# Substitutions in a minibinder against a halobacterial HTH domain

The starting design is a helical minibinder of 75 residues, set against a largely helical surface of a helix-turn-helix (HTH) domain protein from Halobacteria.

Target sequence: MRTVRDDEGNRYLLLKRSAESSRVRDPETGEERHVENDALSPVEGESPLETAARGVPPNVRRVVTVAHDDRSLGLLAEIADRGPVGVRTLLDAYDLCESDLHGLLAEFRAAALIEEARVAGERGYAATEETVAALSVLRD

Starting design: NENERLNAYLANFSDAELMAAFEYLKREHPGKYAEHYERAMAFVRSGDPFKITLAKYALGRYALRFGVDVRQFKQ

The binder's helix 4 runs along the target helix bearing Gly103, Ala106 and Glu107, and one end reaches the target's Arg123 on a strand. Helix 3 covers the target's Thr65, Arg109, Ala110 and Ala111, while helix 1 hydrogen-bonds to its Ser99 and Asp100. All structures and binding effects described here are computed predictions, not laboratory measurements.

## Variant 1: Y33F, L54Y and Y57F

Together, Y33F, L54Y and Y57F rank worse than the start, which remains the running best. Originally the binder's Tyr33 rests on target Thr65, Leu54 on Ala106, and Tyr57 on His102 and Gly103. The variant cannot be placed reliably, and the effect of removing hydroxyls cannot be separated from that of enlarging position 54.

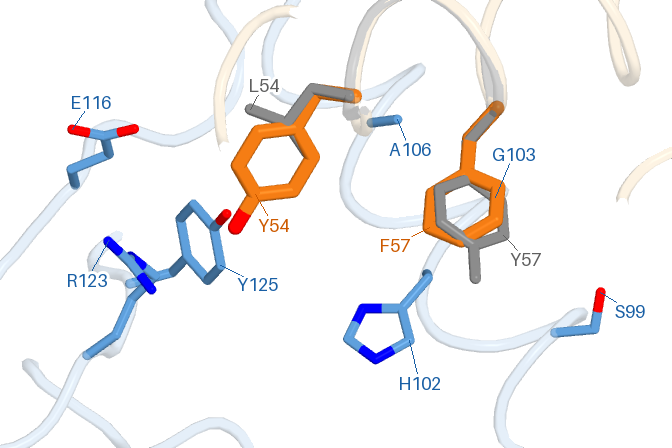
L54Y and Y57F overlaid on the earlier pose, with old side chains gray, new ones orange, and target residues, including His102, Gly103 and Ala106, blue. Here and below, any dashes link polar atoms that lie close in one sampled model; a bond that most other predictions lack is treated as absent in the text.

## Variant 2: K32H, F43Q and Y57S

Combining K32H, F43Q and Y57S gives a predicted loss, and none is kept. The binder's loop residue Lys32 only grazes target Thr65, but its Phe43 and Tyr57 lie against Arg109 and His102, respectively. Removing these rings plausibly costs buried surface, although the variant's position is uncertain and no substitution is isolated.

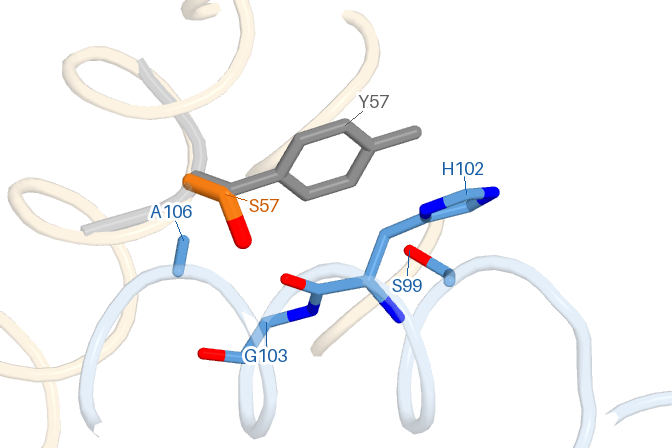
Y57S overlaid on the earlier pose, near target His102 and Gly103.

## Variant 3: F50D

F50D brings a large predicted gain and becomes the running best. On binder helix 4, Phe50 leans against target Arg123, whereas Asp50 forms a salt bridge with it. In this setting, a short carboxylate seems to complement the positively charged arginine better than a neutral ring does.

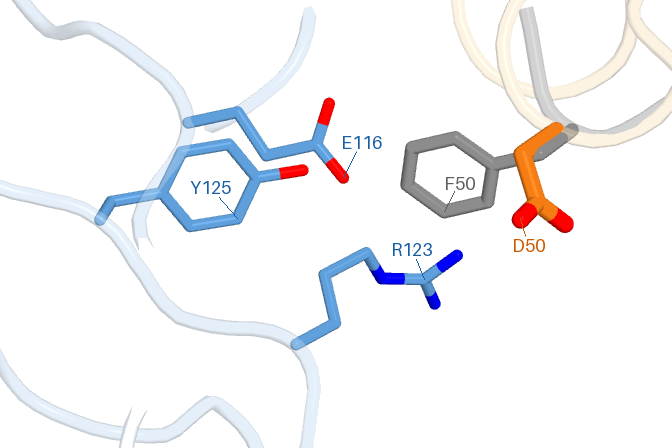
F50D with target Glu116, Arg123 and Tyr125.

## Variant 4: R61V

With R61V, the design is predicted to bind far more weakly, so arginine stays. The binder's Arg61, on helix 4, stretches across target Gly103 and Leu104 and forms a salt bridge with Glu107. Valine has neither the reach nor the charge, which may be why no dependable arrangement emerges in this background.

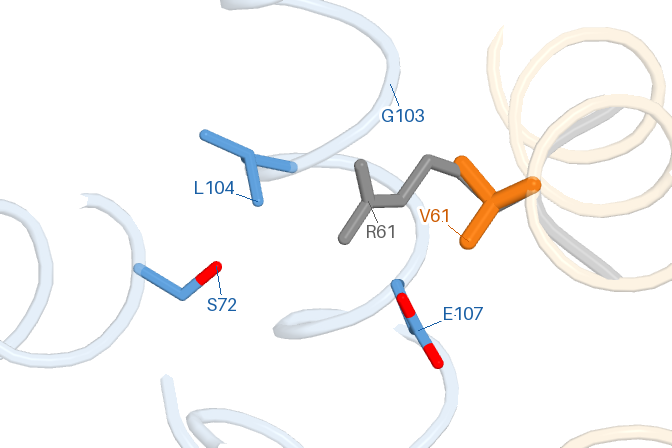
R61V overlaid on the earlier pose, near target Gly103, Leu104 and Glu107.

## Variant 5: N7R

N7R ranks worse and is set aside. Asn7, on binder helix 1, hydrogen-bonds to target Ser99, which the arginine merely brushes. The short amide probably matches the distance to the serine, while the longer side chain carries its polar end out of position.

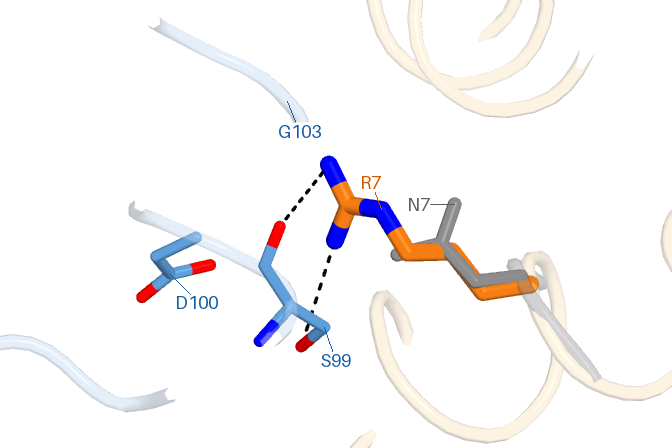
N7R beside target Ser99, Asp100 and Gly103.

## Variant 6: R61Y

A large predicted loss follows from R61Y, and the running best is unchanged. Tyrosine cannot reproduce the salt bridge from binder Arg61 to target Glu107, and its rigid ring may fit poorly over Gly103 and Leu104. With the variant's placement unresolved, this explanation is tentative.

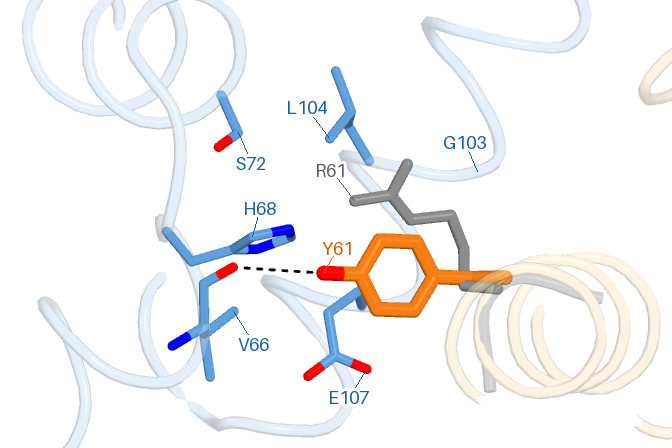
R61Y with target His68, Gly103, Leu104 and Glu107.

## Variant 7: Y9F, D50H and L54M

The design carrying Y9F, D50H and L54M is predicted to bind more tightly, and all three go forward. Binder position 9 makes no lasting target contact before or after. His50 trades the salt bridge for hydrogen bonds to target Arg123 and Tyr125, and lies against the arginine. Met54 keeps leucine's contacts with target Ala106 and Arg109 and also reaches Leu105 and Tyr125. Broader coverage may explain the gain, but no single substitution can take the credit.

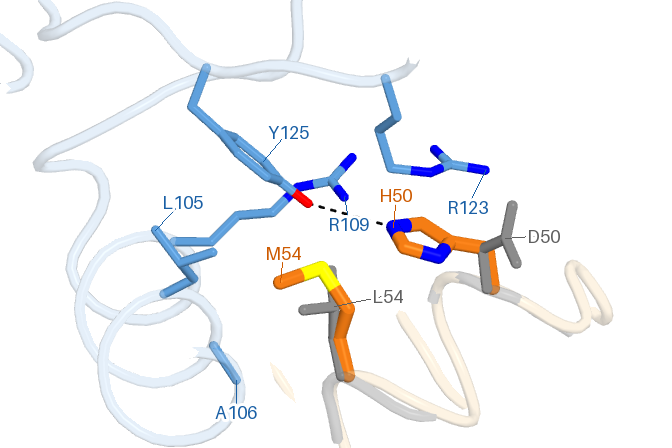
D50H and L54M among target Leu105, Ala106, Arg109, Arg123 and Tyr125.

## Variant 8: F43H

F43H ranks far worse than the new running best and is dropped. Phe43, on binder helix 3, lies against target Arg109, whose hydrocarbon stem and flat charged group both suit an aromatic partner. The smaller, more polar histidine presumably serves less well, and the variant has no well-defined placement.

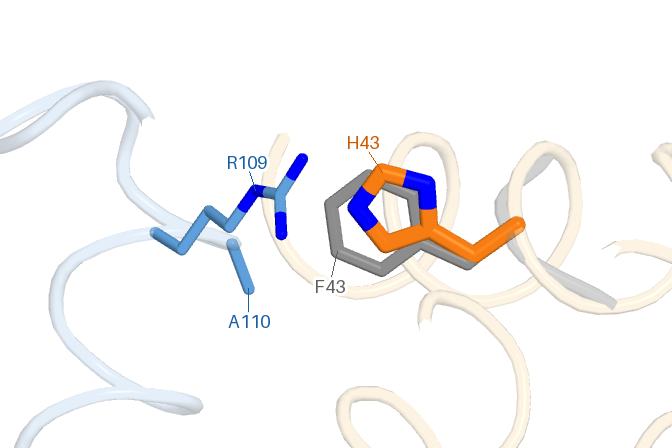
F43H overlaid on the earlier pose, beside target Arg109 and Ala110.

## Variant 9: R61V

Made alongside His50 and Met54, R61V ranks about the same and is not adopted. The binder's Val61 touches target Gly103 and Glu107 but gives up Leu104 and the salt bridge. Elsewhere, binder Tyr57 loses target Gly103 and Arg65 loses its hydrogen bond to His68, while Arg39 gains Ala112. The contrast with variant 4 suggests that the surrounding interface now compensates for the missing arginine.

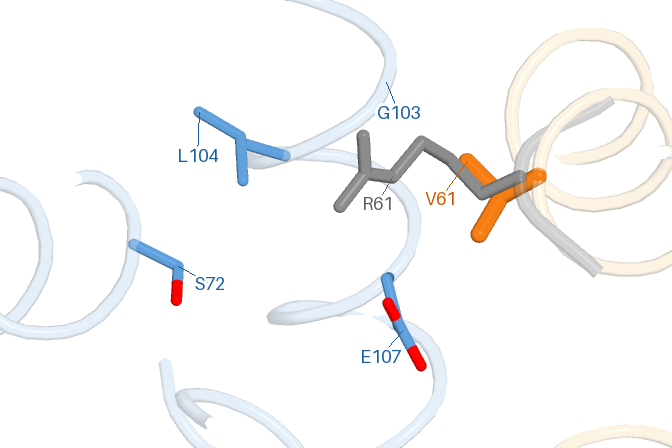
R61V with target Ser72, Gly103, Leu104 and Glu107.

## Variant 10: Y62N

Y62N produces a large predicted loss, so tyrosine is retained. Tyr62, on binder helix 4, sits against target Glu107, and the asparagine variant cannot be positioned with confidence. The ring may supply contact surface, support the binder's own helices, or both.

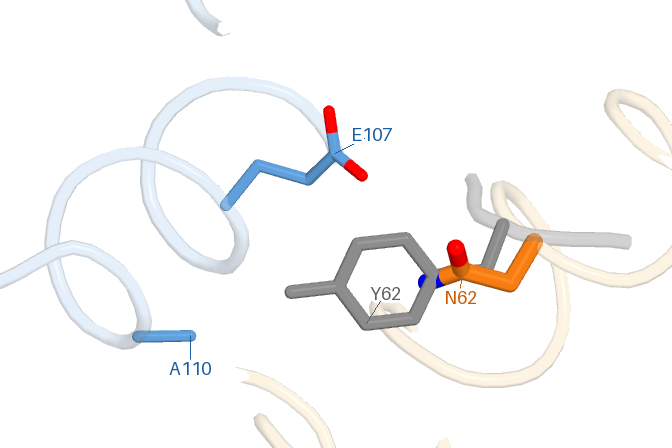
Y62N near target Glu107 and Ala110.

## Variant 11: M54E

M54E ranks better and joins the running best. The binder exchanges methionine's packing against target Leu105, Ala106, Arg109 and Tyr125 for a salt bridge to Arg109 and a hydrogen bond to Tyr125. These apparently outweigh placing Glu54 near the target's similarly charged Glu116.

Neighbors adjust too. Binder His50 switches a hydrogen bond from target Tyr125 to Glu116, binder Arg65 gains one to the backbone of Val66, and binder Lys51 no longer sits near the positive charge of Arg109.

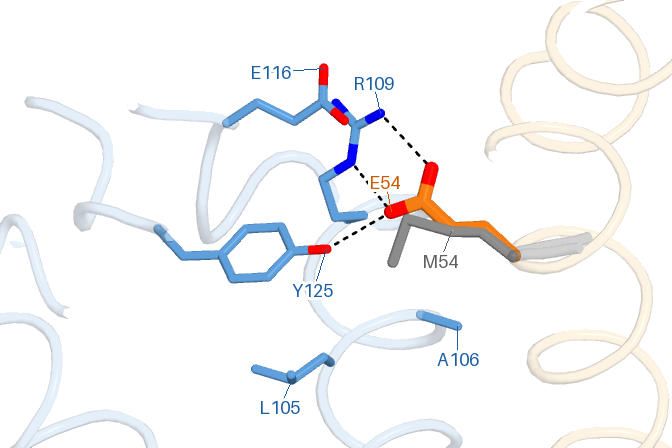
M54E among target Leu105, Ala106, Arg109, Glu116 and Tyr125.

## Variant 12: H50F

Predicted binding is essentially unchanged by H50F, and histidine stays. The binder's His50 hydrogen-bonds to target Glu116 and Arg123, whereas phenylalanine simply rests against both, and binder Glu54 adds packing with Arg109. Surface contact seems to offset the lost bonds. Phenylalanine trailed aspartate badly in variant 3, so its value probably depends on its neighbors.

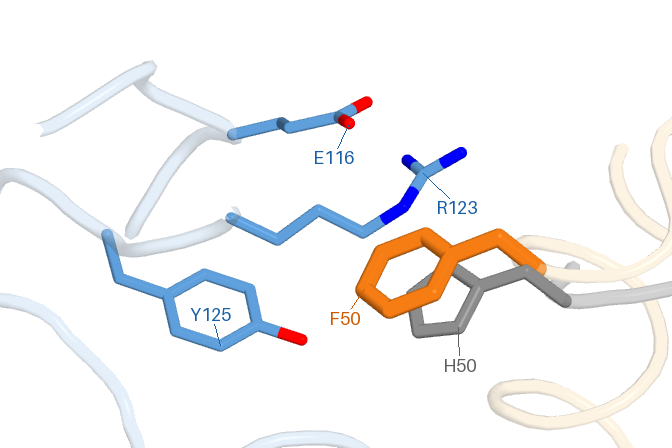
H50F with target Glu116, Arg123 and Tyr125.

## Variant 13: Y33R, H36L and A58F

Y33R, H36L and A58F together are predicted to bind more weakly and are discarded. On binder helix 3, Arg33 retains little of tyrosine's contact with target Thr65, and Leu36 keeps Ala110 and Ala111 but loses Arg62. On helix 4, Phe58 extends beyond target Ala106 to Glu107 and Ala110.

Although some contacts form elsewhere, binder Tyr57 leaves target Gly103, and binder Arg65 loses its backbone hydrogen bonds to Thr65 and Val66. A larger side chain can thus add contacts while the design as a whole declines, though the responsible substitution is unknown.

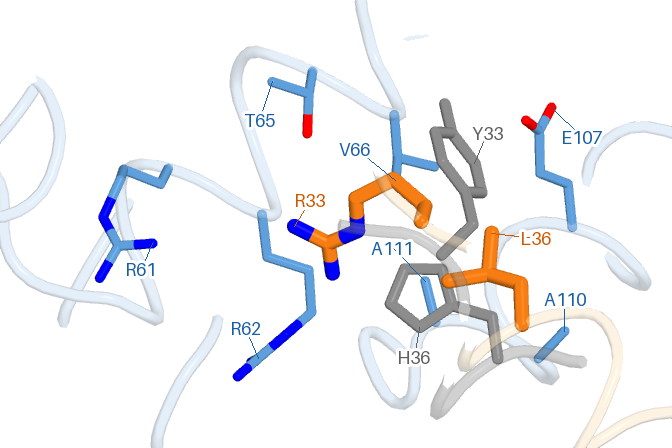
Y33R and H36L near target Arg62, Thr65, Ala110 and Ala111.

## Variant 14: H50E

H50E gives a predicted loss and is not kept. Histidine's hydrogen bonds to target Glu116 and Arg123 give way to a negative charge beside Glu116. Binder Glu54 also loses its bond to Tyr125, and binder Lys51 again approaches Arg109. Unlike the earlier Asp50, Glu50 forms no salt bridge with Arg123, and with Glu54 present it probably crowds too much negative charge together.

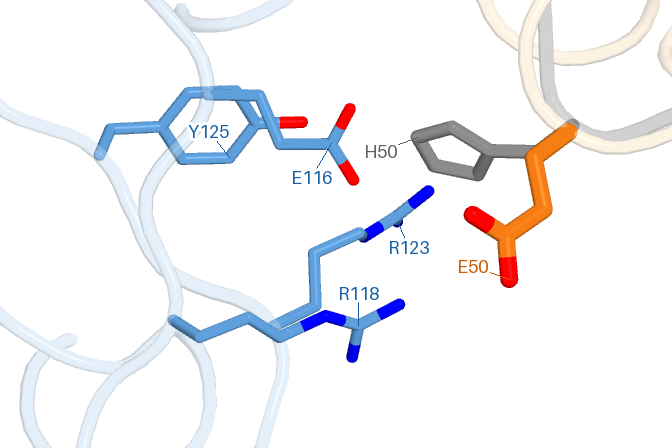
H50E with target Glu116, Arg118, Arg123 and Tyr125.

## Variant 15: R61N

R61N ranks about level with the running best, which keeps arginine. The binder's Asn61 lacks the salt bridge and the Leu104 contact, but it touches target Gly103 and Glu107 and hydrogen-bonds to both, using the glycine's backbone. Binder Arg65 loses its backbone bonds, while His50 and Glu54 add contacts. A neutral amide can apparently stand in for the charged group here.

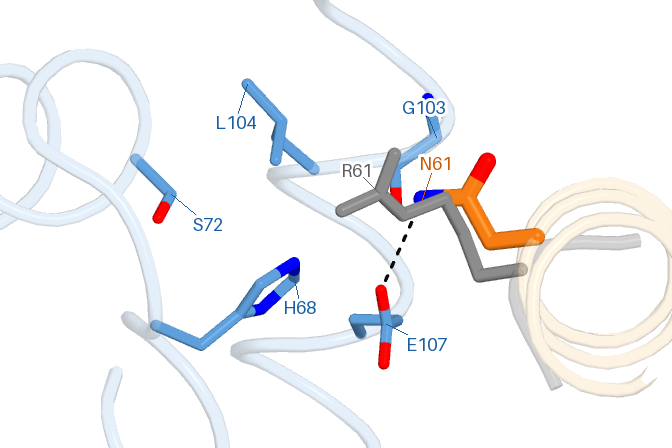
R61N with target His68, Gly103, Leu104 and Glu107.

## Variant 16: R61V

In the Glu54 background, R61V ranks worse and is rejected. The binder shifts, so that Val61 meets target Ala110 instead of Gly103, Leu104 and Glu107. Binder Glu35 gains a salt bridge to target Arg62, but helix 1 loses its hydrogen bonds to Ser99 and Asp100, and Tyr33 leaves Thr65. Lacking a polar group, valine may secure this region less dependably, leaving the result sensitive to the rest of the sequence.

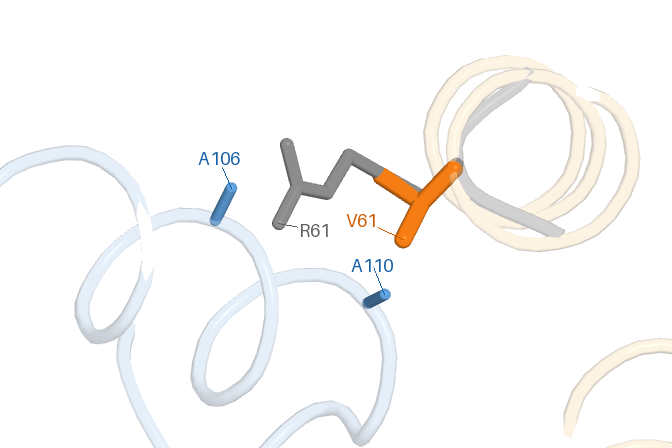
R61V near target Ala106 and Ala110, with the previous binder overlaid on the new pose.

## Variant 17: R65K

R65K makes no appreciable predicted difference and is not carried forward. On binder helix 4, lysine preserves the salt bridge to target Glu107 but drops arginine's hydrogen bonds to His68 and the backbone of Thr65 and Val66. Charge may be the main requirement, although new contacts from binder His50 to Tyr125 and Glu54 to Arg109 could also compensate.

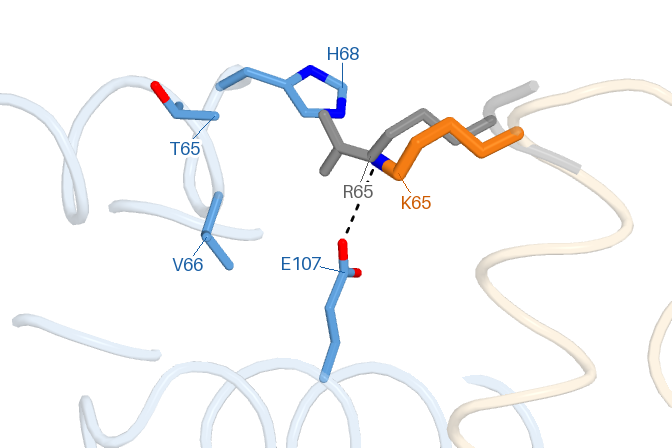
R65K with target Thr65, Val66, His68 and Glu107.

## Variant 18: F43E

The F43E variant is predicted to bind far more weakly, so phenylalanine remains. Glutamate could in principle pair with target Arg109, against which the binder's ring lies, yet no reliable complex results. Taken with F43H, this suggests that the position needs a broad nonpolar face more than an opposite charge.

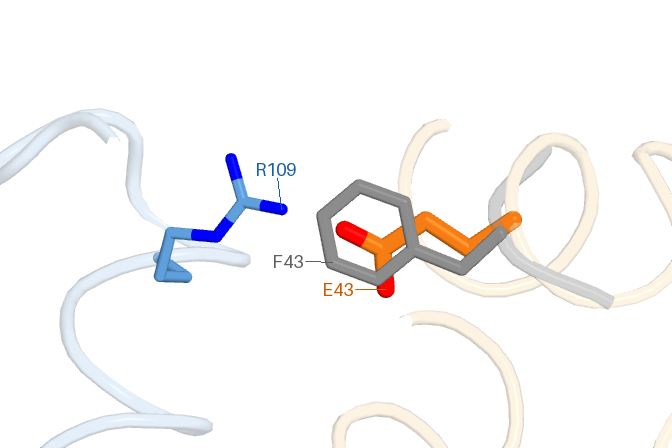
F43E overlaid on the earlier pose, beside target Arg109.

## The final design: Y9F, F50H and L54E

The overall best is variant 11, which ranks far better than the start and has a confidently predicted interface. Its net substitutions are Y9F, F50H and L54E.

Final design: NENERLNAFLANFSDAELMAAFEYLKREHPGKYAEHYERAMAFVRSGDPHKITEAKYALGRYALRFGVDVRQFKQ

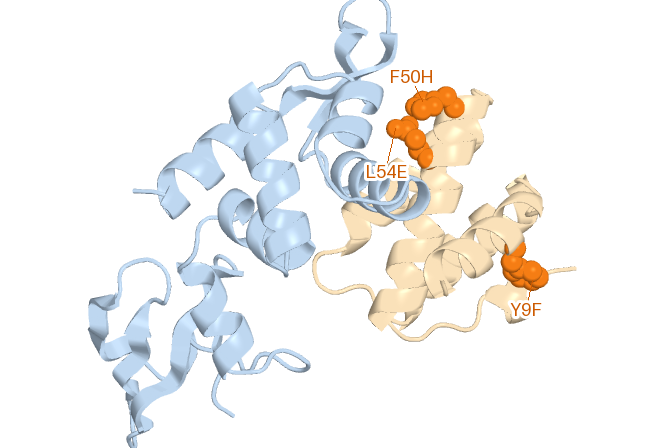
The final complex, with the target pale blue, the binder pale orange, and side chains that differ from the start as orange spheres.

## What this target wants from a binder

At the target's charged patch of Arg109, Glu116 and Arg123, the predictions favor glutamate at binder position 54, pairing with Arg109 and hydrogen-bonding to Tyr125. Beside it, position 50 does about equally well with histidine or phenylalanine. Aspartate there is favorable next to Leu54, but glutamates at both positions are best avoided.

Around target Glu107, the predictions favor arginine or asparagine at binder position 61 and a positive side chain, arginine or lysine, at 65. Valine at 61 ranges from neutral to very costly depending on the background, and tyrosine fares badly in its only test.

Elsewhere on the binder, they favor keeping the short amide of Asn7 near target Ser99, and keeping Tyr62, even though it is not among the final design's contacts. Tyr33, His36, Tyr57 and Ala58 line the interface, but they change only in groups, so their individual needs remain uncertain. The most consistent predicted preference is for Phe43 against target Arg109, where polar or acidic replacements should be avoided.